Redesigning a minibinder against a bacterial pyridoxamine 5'-phosphate oxidase family protein

Target sequence: MNQKEIMQKIDYVIENSEVGILTTVDTEGNPHTRWMTPTTLERRHGFLYCVTSTKFNKISHIKHNPIVEWMVQTKALDEVVTIQGKMNIVDAPTIKSELLEKIADRLQVFWKLNDDISTLIVLETIIQEVTFFLPMTGKKETVVFA

Starting binder sequence: SLSEEEIRSQLREMIELLEEIVEDPSLKEWFKDLLQEARDLADAGPDELPRRYKHLINKIAARAYVAIEYGIDTELVREAFARVREYIREL

Every structure and outcome here is computed, so however reasonable an effect on binding looks, it has not been measured.

The first design changes the binder at Y65I and I88V. Y65, on helix 3, lies against target L100, F110, W111, I117 and L120 and hydrogen-bonds to the backbone of the last two, while I88, on helix 4, touches target Q108, W111 and K112. Predicted affinity is much lower, and the binder cannot be placed reliably. Both changes shrink a contacting side chain, so either could be responsible.

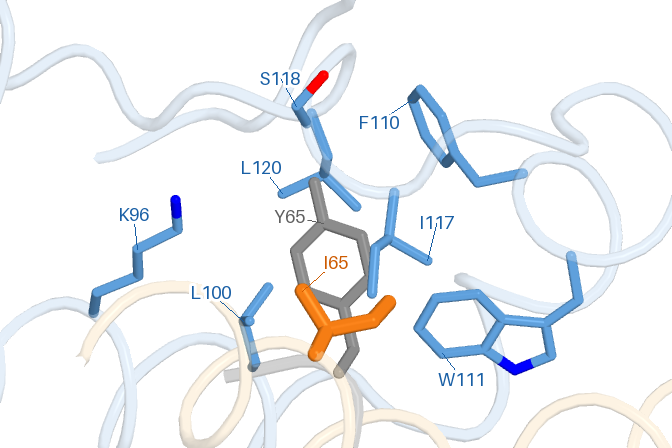
Y65I near target L100, F110, W111, I117 and L120, with the old side chain gray, the new one orange and target residues blue. Here and below, any dashes link polar atoms that lie close in one sampled model; some don't hold up in repeat predictions, and the text doesn't count them.

Back on the starting binder, A61Y replaces a helix 3 alanine that touches target W111. This is predicted to diminish binding severely, and no convincing complex emerges. A tyrosine ring probably cannot fit where a methyl group meets the tryptophan.

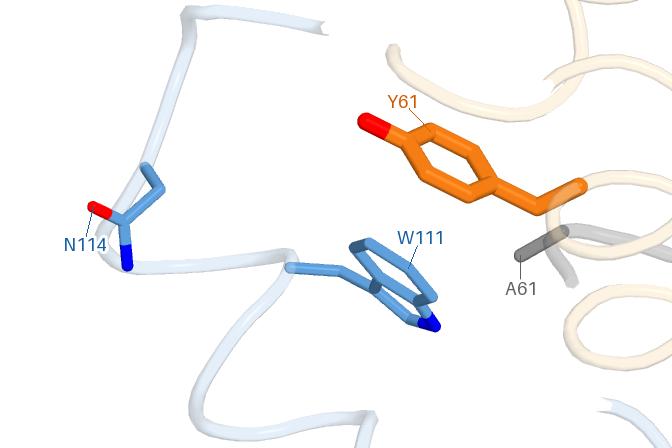
A61Y beside target W111 and N114.

Y70F removes the hydroxyl from a helix 3 tyrosine resting on target P93. The change is predicted to be harmless. The phenylalanine keeps P93 and adds target D91 and K96; binder E69 gains target S118, while binder F81 loses target I117. The ring seems sufficient here, and the starting tyrosine stays.

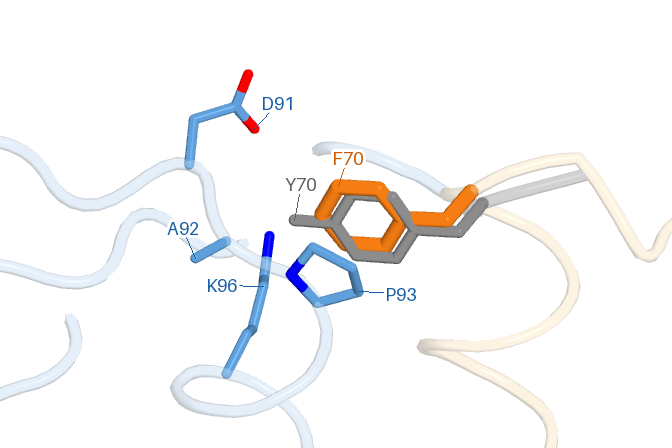
Y70F with target D91, A92, P93 and K96.

Y70W puts a larger ring at the same contact with target P93. Predicted affinity is about the same, and the change is not kept. Tryptophan still meets the proline, though binder I68 loses target I117. There appears to be room for extra bulk but no reward for it.

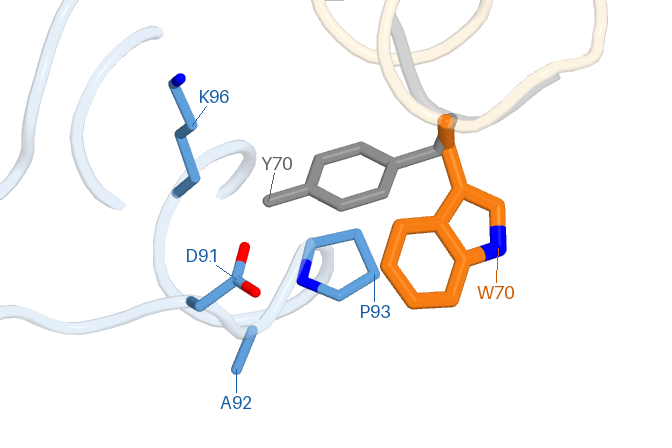
Y70W with target D91, A92, P93 and K96.

Y70P exchanges the aromatic ring on target P93 for a proline. It is expected to reduce affinity sharply, and the binding mode becomes uncertain. Proline has little reach and no backbone NH, so it may both give up the contact and distort helix 3.

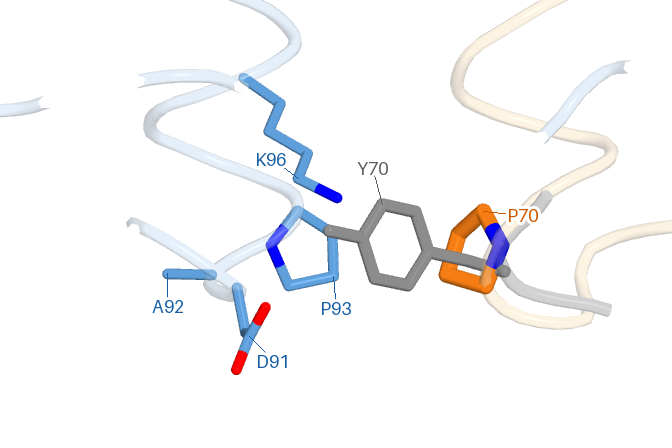
Y70P with target D91, A92, P93 and K96.

The next design combines M14I, at a helix 1 position with no consistent target contact, and Y65K, at the tyrosine lying among target L100, F110, W111, I117 and L120. The pair is predicted to be harmful, with no dependable placement of the binder. A charge among those hydrophobic residues is the likelier cause, though M14I is not tested separately.

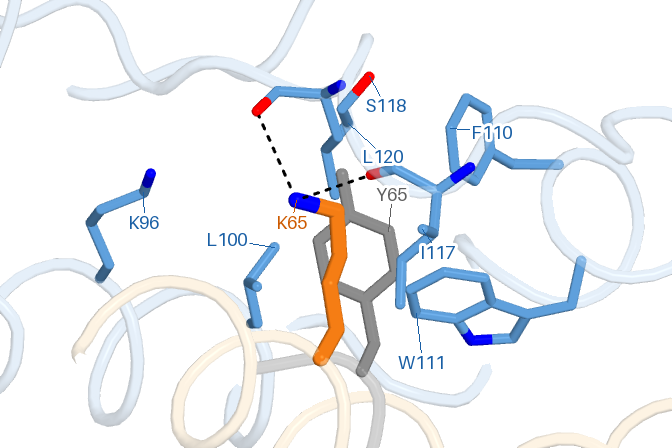
Y65K near target L100, F110, W111, I117 and L120.

L27F changes a binder loop residue that makes no lasting target contact, and K54S shortens a helix 3 lysine that grazes target D105 and Q108. Together they are predicted to boost binding, giving the best design so far, and both are carried forward. The new residues engage the target no more than the old ones, but binder Y70 gains a hydrogen bond to target D91. That bond may help, although neither change can be credited alone.

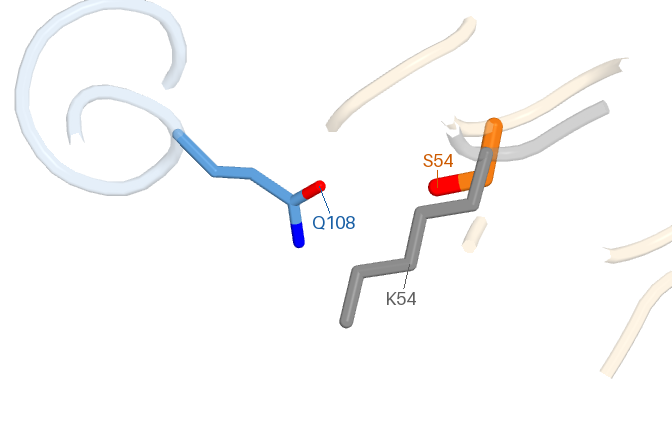
K54S beside target Q108.

V66A trims a helix 3 valine touching target K96 and S97, and R78Y replaces a helix 4 arginine that only brushes target I117. Predicted affinity falls far below that of the best design so far, and the complex is poorly defined. Lost packing at position 66 could explain this, as could the new ring at 78.

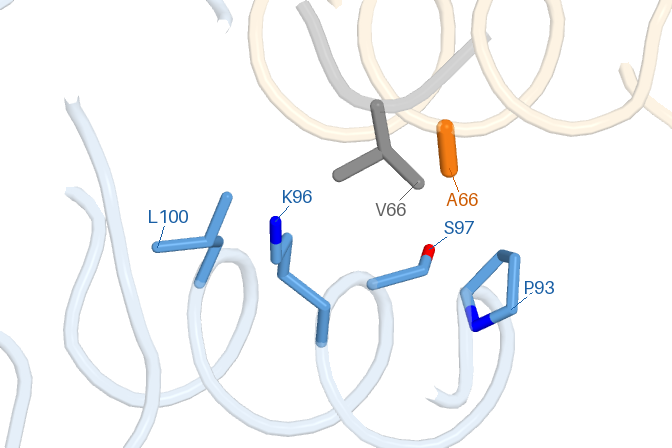
V66A near target P93, K96, S97 and L100.

L41V shortens a helix 2 leucine that has no regular contact with the target. The change is expected to enhance affinity and joins the best design so far. Valine makes no steady contact either, so the interface offers no explanation; an adjustment within the binder's own fold is possible.

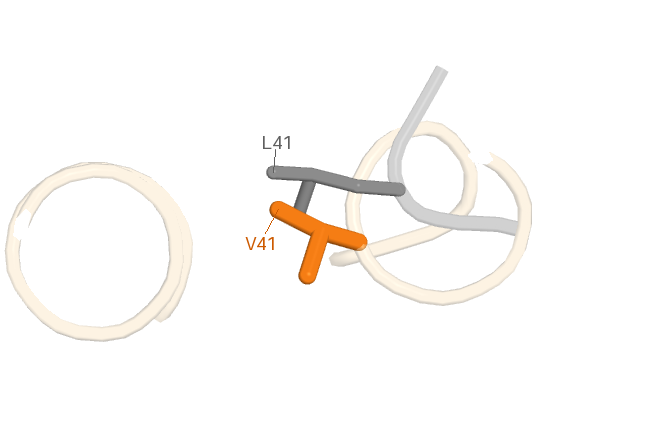
L41V, with no target residue close enough to be drawn.

A62V enlarges a helix 3 alanine nestled against target L100, E101 and W111. Predicted affinity is lower. Valine keeps L100 and E101 but trades W111 for target A104, and binder N58, R63 and Y65 lose packing with target W111, E101 and F110, respectively. The branched side chain probably wedges the helix away from its close fit.

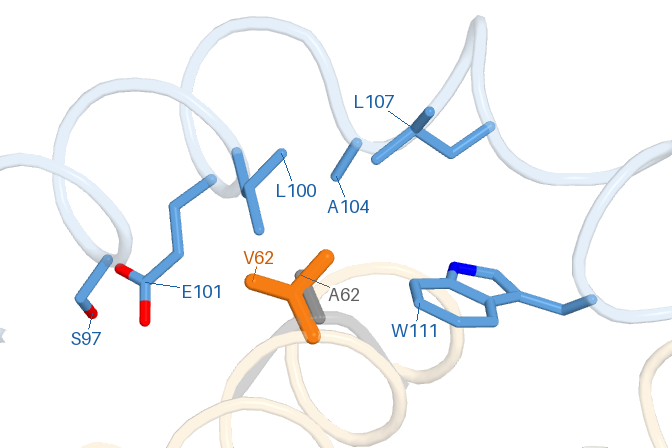
A62V near target L100, E101, A104 and W111.

Two helix 3 changes come together in S54N, at the serine skimming target D105 and Q108, and A61P, at the alanine against target W111. The design is predicted to be very harmful to binding, and its position on the target is unresolved. A proline within the contacting helix is the natural suspect, but S54N may contribute.

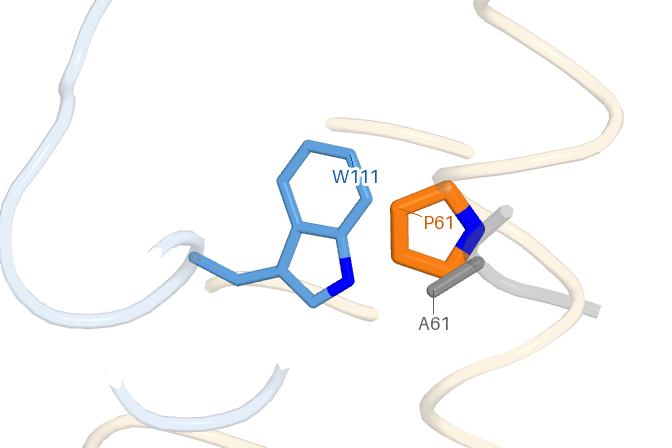
A61P beside target W111.

Y70D replaces the tyrosine that now both rests on target P93 and hydrogen-bonds to target D91. This is predicted to diminish binding. Aspartate still touches P93 but loses the hydrogen bond, and its negative charge is probably unwelcome near D91.

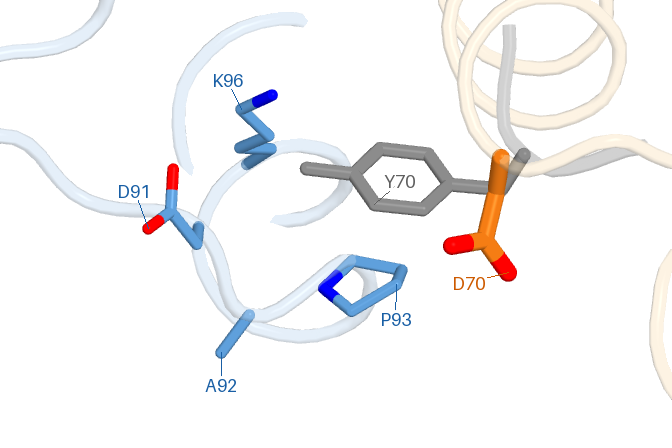
Y70D with target D91, A92, P93 and K96.

A61I and Y70H alter the alanine against target W111 and the tyrosine at target D91 and P93. Predicted affinity drops steeply, with no trustworthy arrangement of the two chains. Crowding at position 61 would agree with the A61Y result, but the histidine's share is unknown.

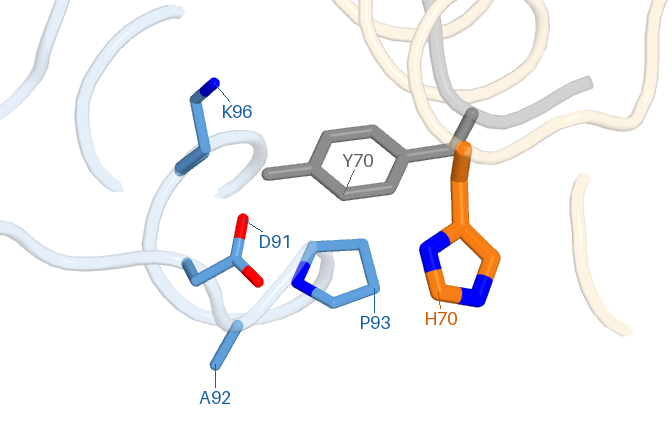
Y70H with target D91, A92, P93 and K96.

Y70L offers target D91 and P93 an aliphatic side chain in place of the tyrosine. The change is expected to reduce affinity. Leucine retains P93 without the bond to D91; binder V66 also loses target P93 and K96, and binder N58 its hydrogen bond to target Q108. Since phenylalanine and tryptophan were tolerated in the earlier background, a flat ring may matter as well as the bond.

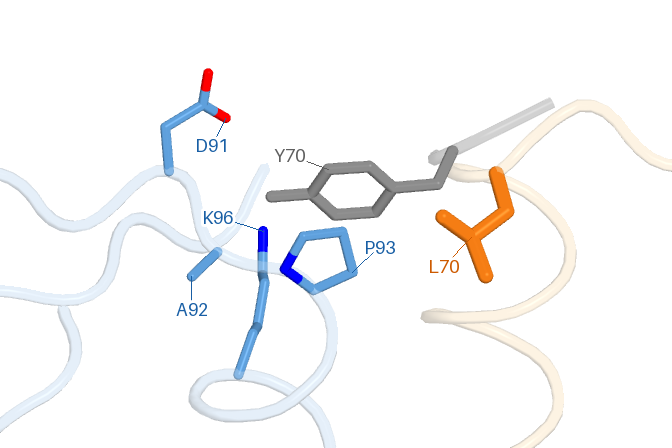
Y70L with target D91, A92, P93 and K96.

K59R changes a helix 3 lysine touching target E101, and Y65F takes the hydroxyl from the tyrosine among the target's hydrophobic residues, currently hydrogen-bonded to the backbone of target S118 and L120. Predicted affinity is far lower. Arginine forms a salt bridge with E101, and phenylalanine keeps all the ring's packing partners but neither hydrogen bond. This suggests that the hydroxyl anchors the ring, although the pairing prevents a firm assignment.

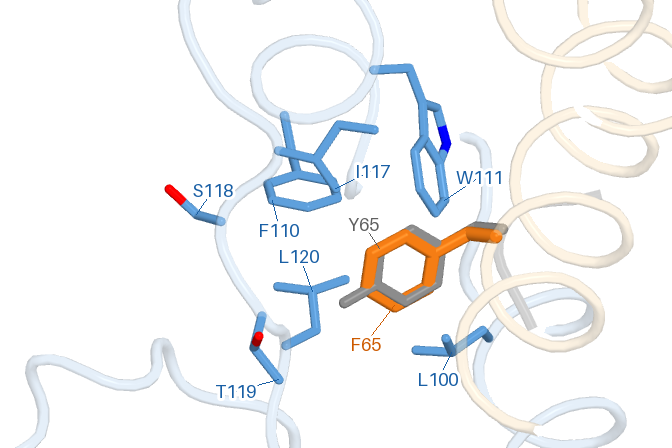
Y65F near target L100, F110, W111, I117, S118 and L120.

V66A returns, at a valine now touching target P93, K96 and S97, alongside R85K, at a helix 4 arginine that lies against target W111 and hydrogen-bonds to its backbone. The combination is predicted to diminish binding greatly. Alanine keeps only S97, and lysine leaves W111 for a salt bridge with target D115. Binder S54 gains a hydrogen bond to target Q108, but binder N58 and Y70 lose theirs to target D105 and D91. The new polar contacts seem poor compensation, whichever change matters more.

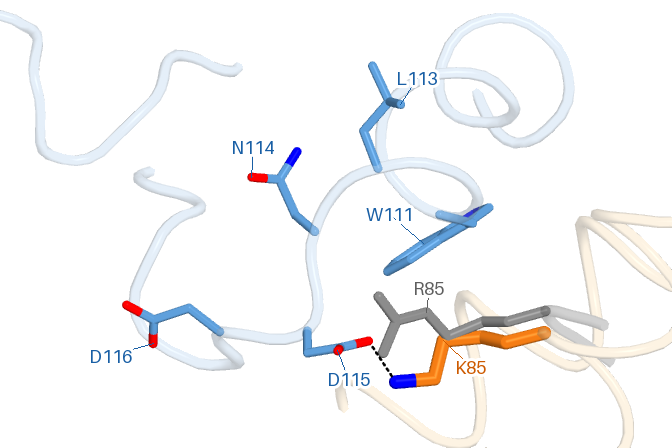
R85K near target W111, N114 and D115.

L34F places a ring on helix 2, where the leucine has no persistent target contact. It is predicted to be helpful and becomes part of the best design so far. Phenylalanine makes only glancing contact with target E101, which hardly explains the gain; it may instead improve packing behind the binding helix.

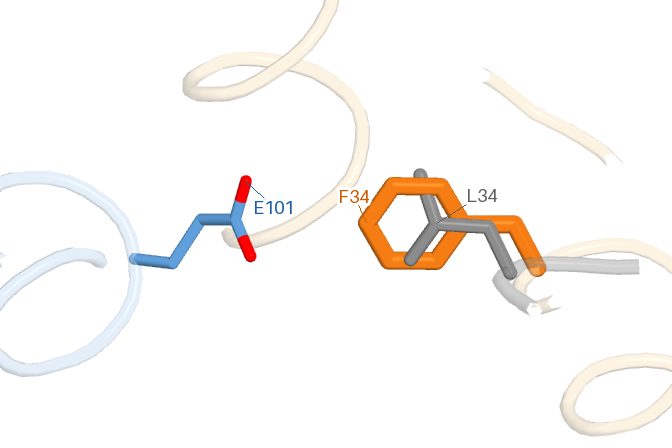
L34F near target E101.

M14V on helix 1 and D73S in a loop change two binder residues without steady target contacts. Predicted affinity is higher, and both are kept. Neither new residue engages the target consistently, but binder S54 gains a hydrogen bond to target Q108 while binder I68 loses target I117. The effect is presumably indirect and cannot be divided between the two.

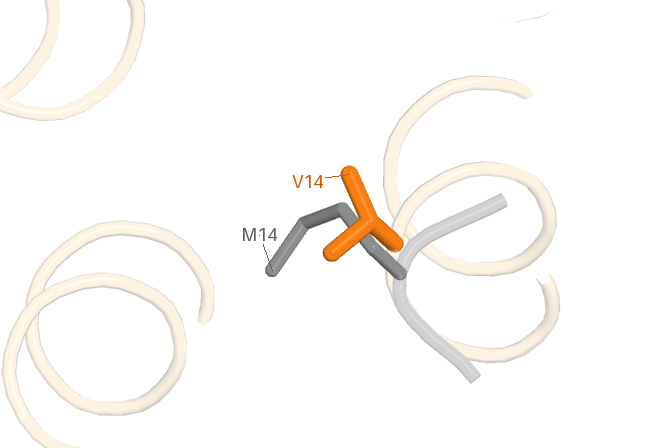
M14V, with no target residue close enough to be drawn.

This last design is the best overall, carrying M14V, L27F, L34F, L41V, K54S and D73S. Its predicted affinity is much higher than that of the start, and its interface is modelled with confidence.

Final binder sequence: SLSEEEIRSQLREVIELLEEIVEDPSFKEWFKDFLQEARDVADAGPDELPRRYSHLINKIAARAYVAIEYGISTELVREAFARVREYIREL

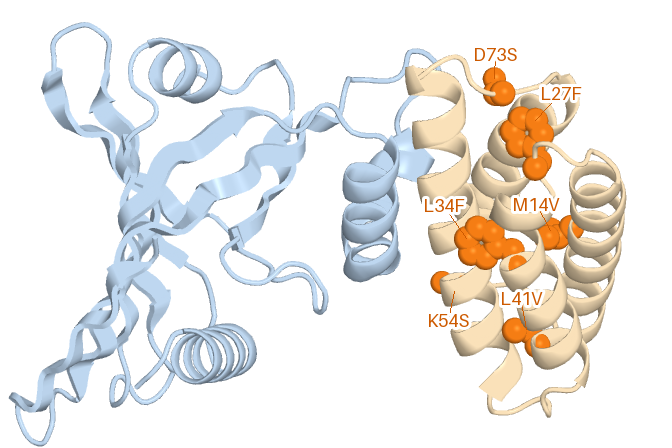
The final complex, with the target pale blue, the binder pale orange and side chains that differ from the start as orange spheres.

The predictions favor a binder whose helices 3 and 4 close around target W111 and its hydrophobic neighbors. Binder position 65 appears to need tyrosine, with a ring for packing and a hydroxyl for the target backbone, although every replacement came with a second change. Binder positions 61 and 62 do best as alanine, and 70 as an aromatic residue over target P93, with tyrosine also able to bond to target D91. Binder V66, R85 and I88 are worth preserving, again on evidence from paired changes.

Around that core, the modelled complex uses binder S54, H55 and N58 to hydrogen-bond with target D105 and Q108, binder R63 and E69 to form salt bridges with target E101 and K96, and binder R89 to reach the target K112 backbone. Of these, only position 54 was varied. The predictions argue against bulk at 61 or 62, proline in helix 3, aspartate or leucine at 70, and giving up backbone hydrogen bonds in return for salt bridges. They favor leaving the central contacts intact and exploring the positions beside and behind them, where all the retained changes lie.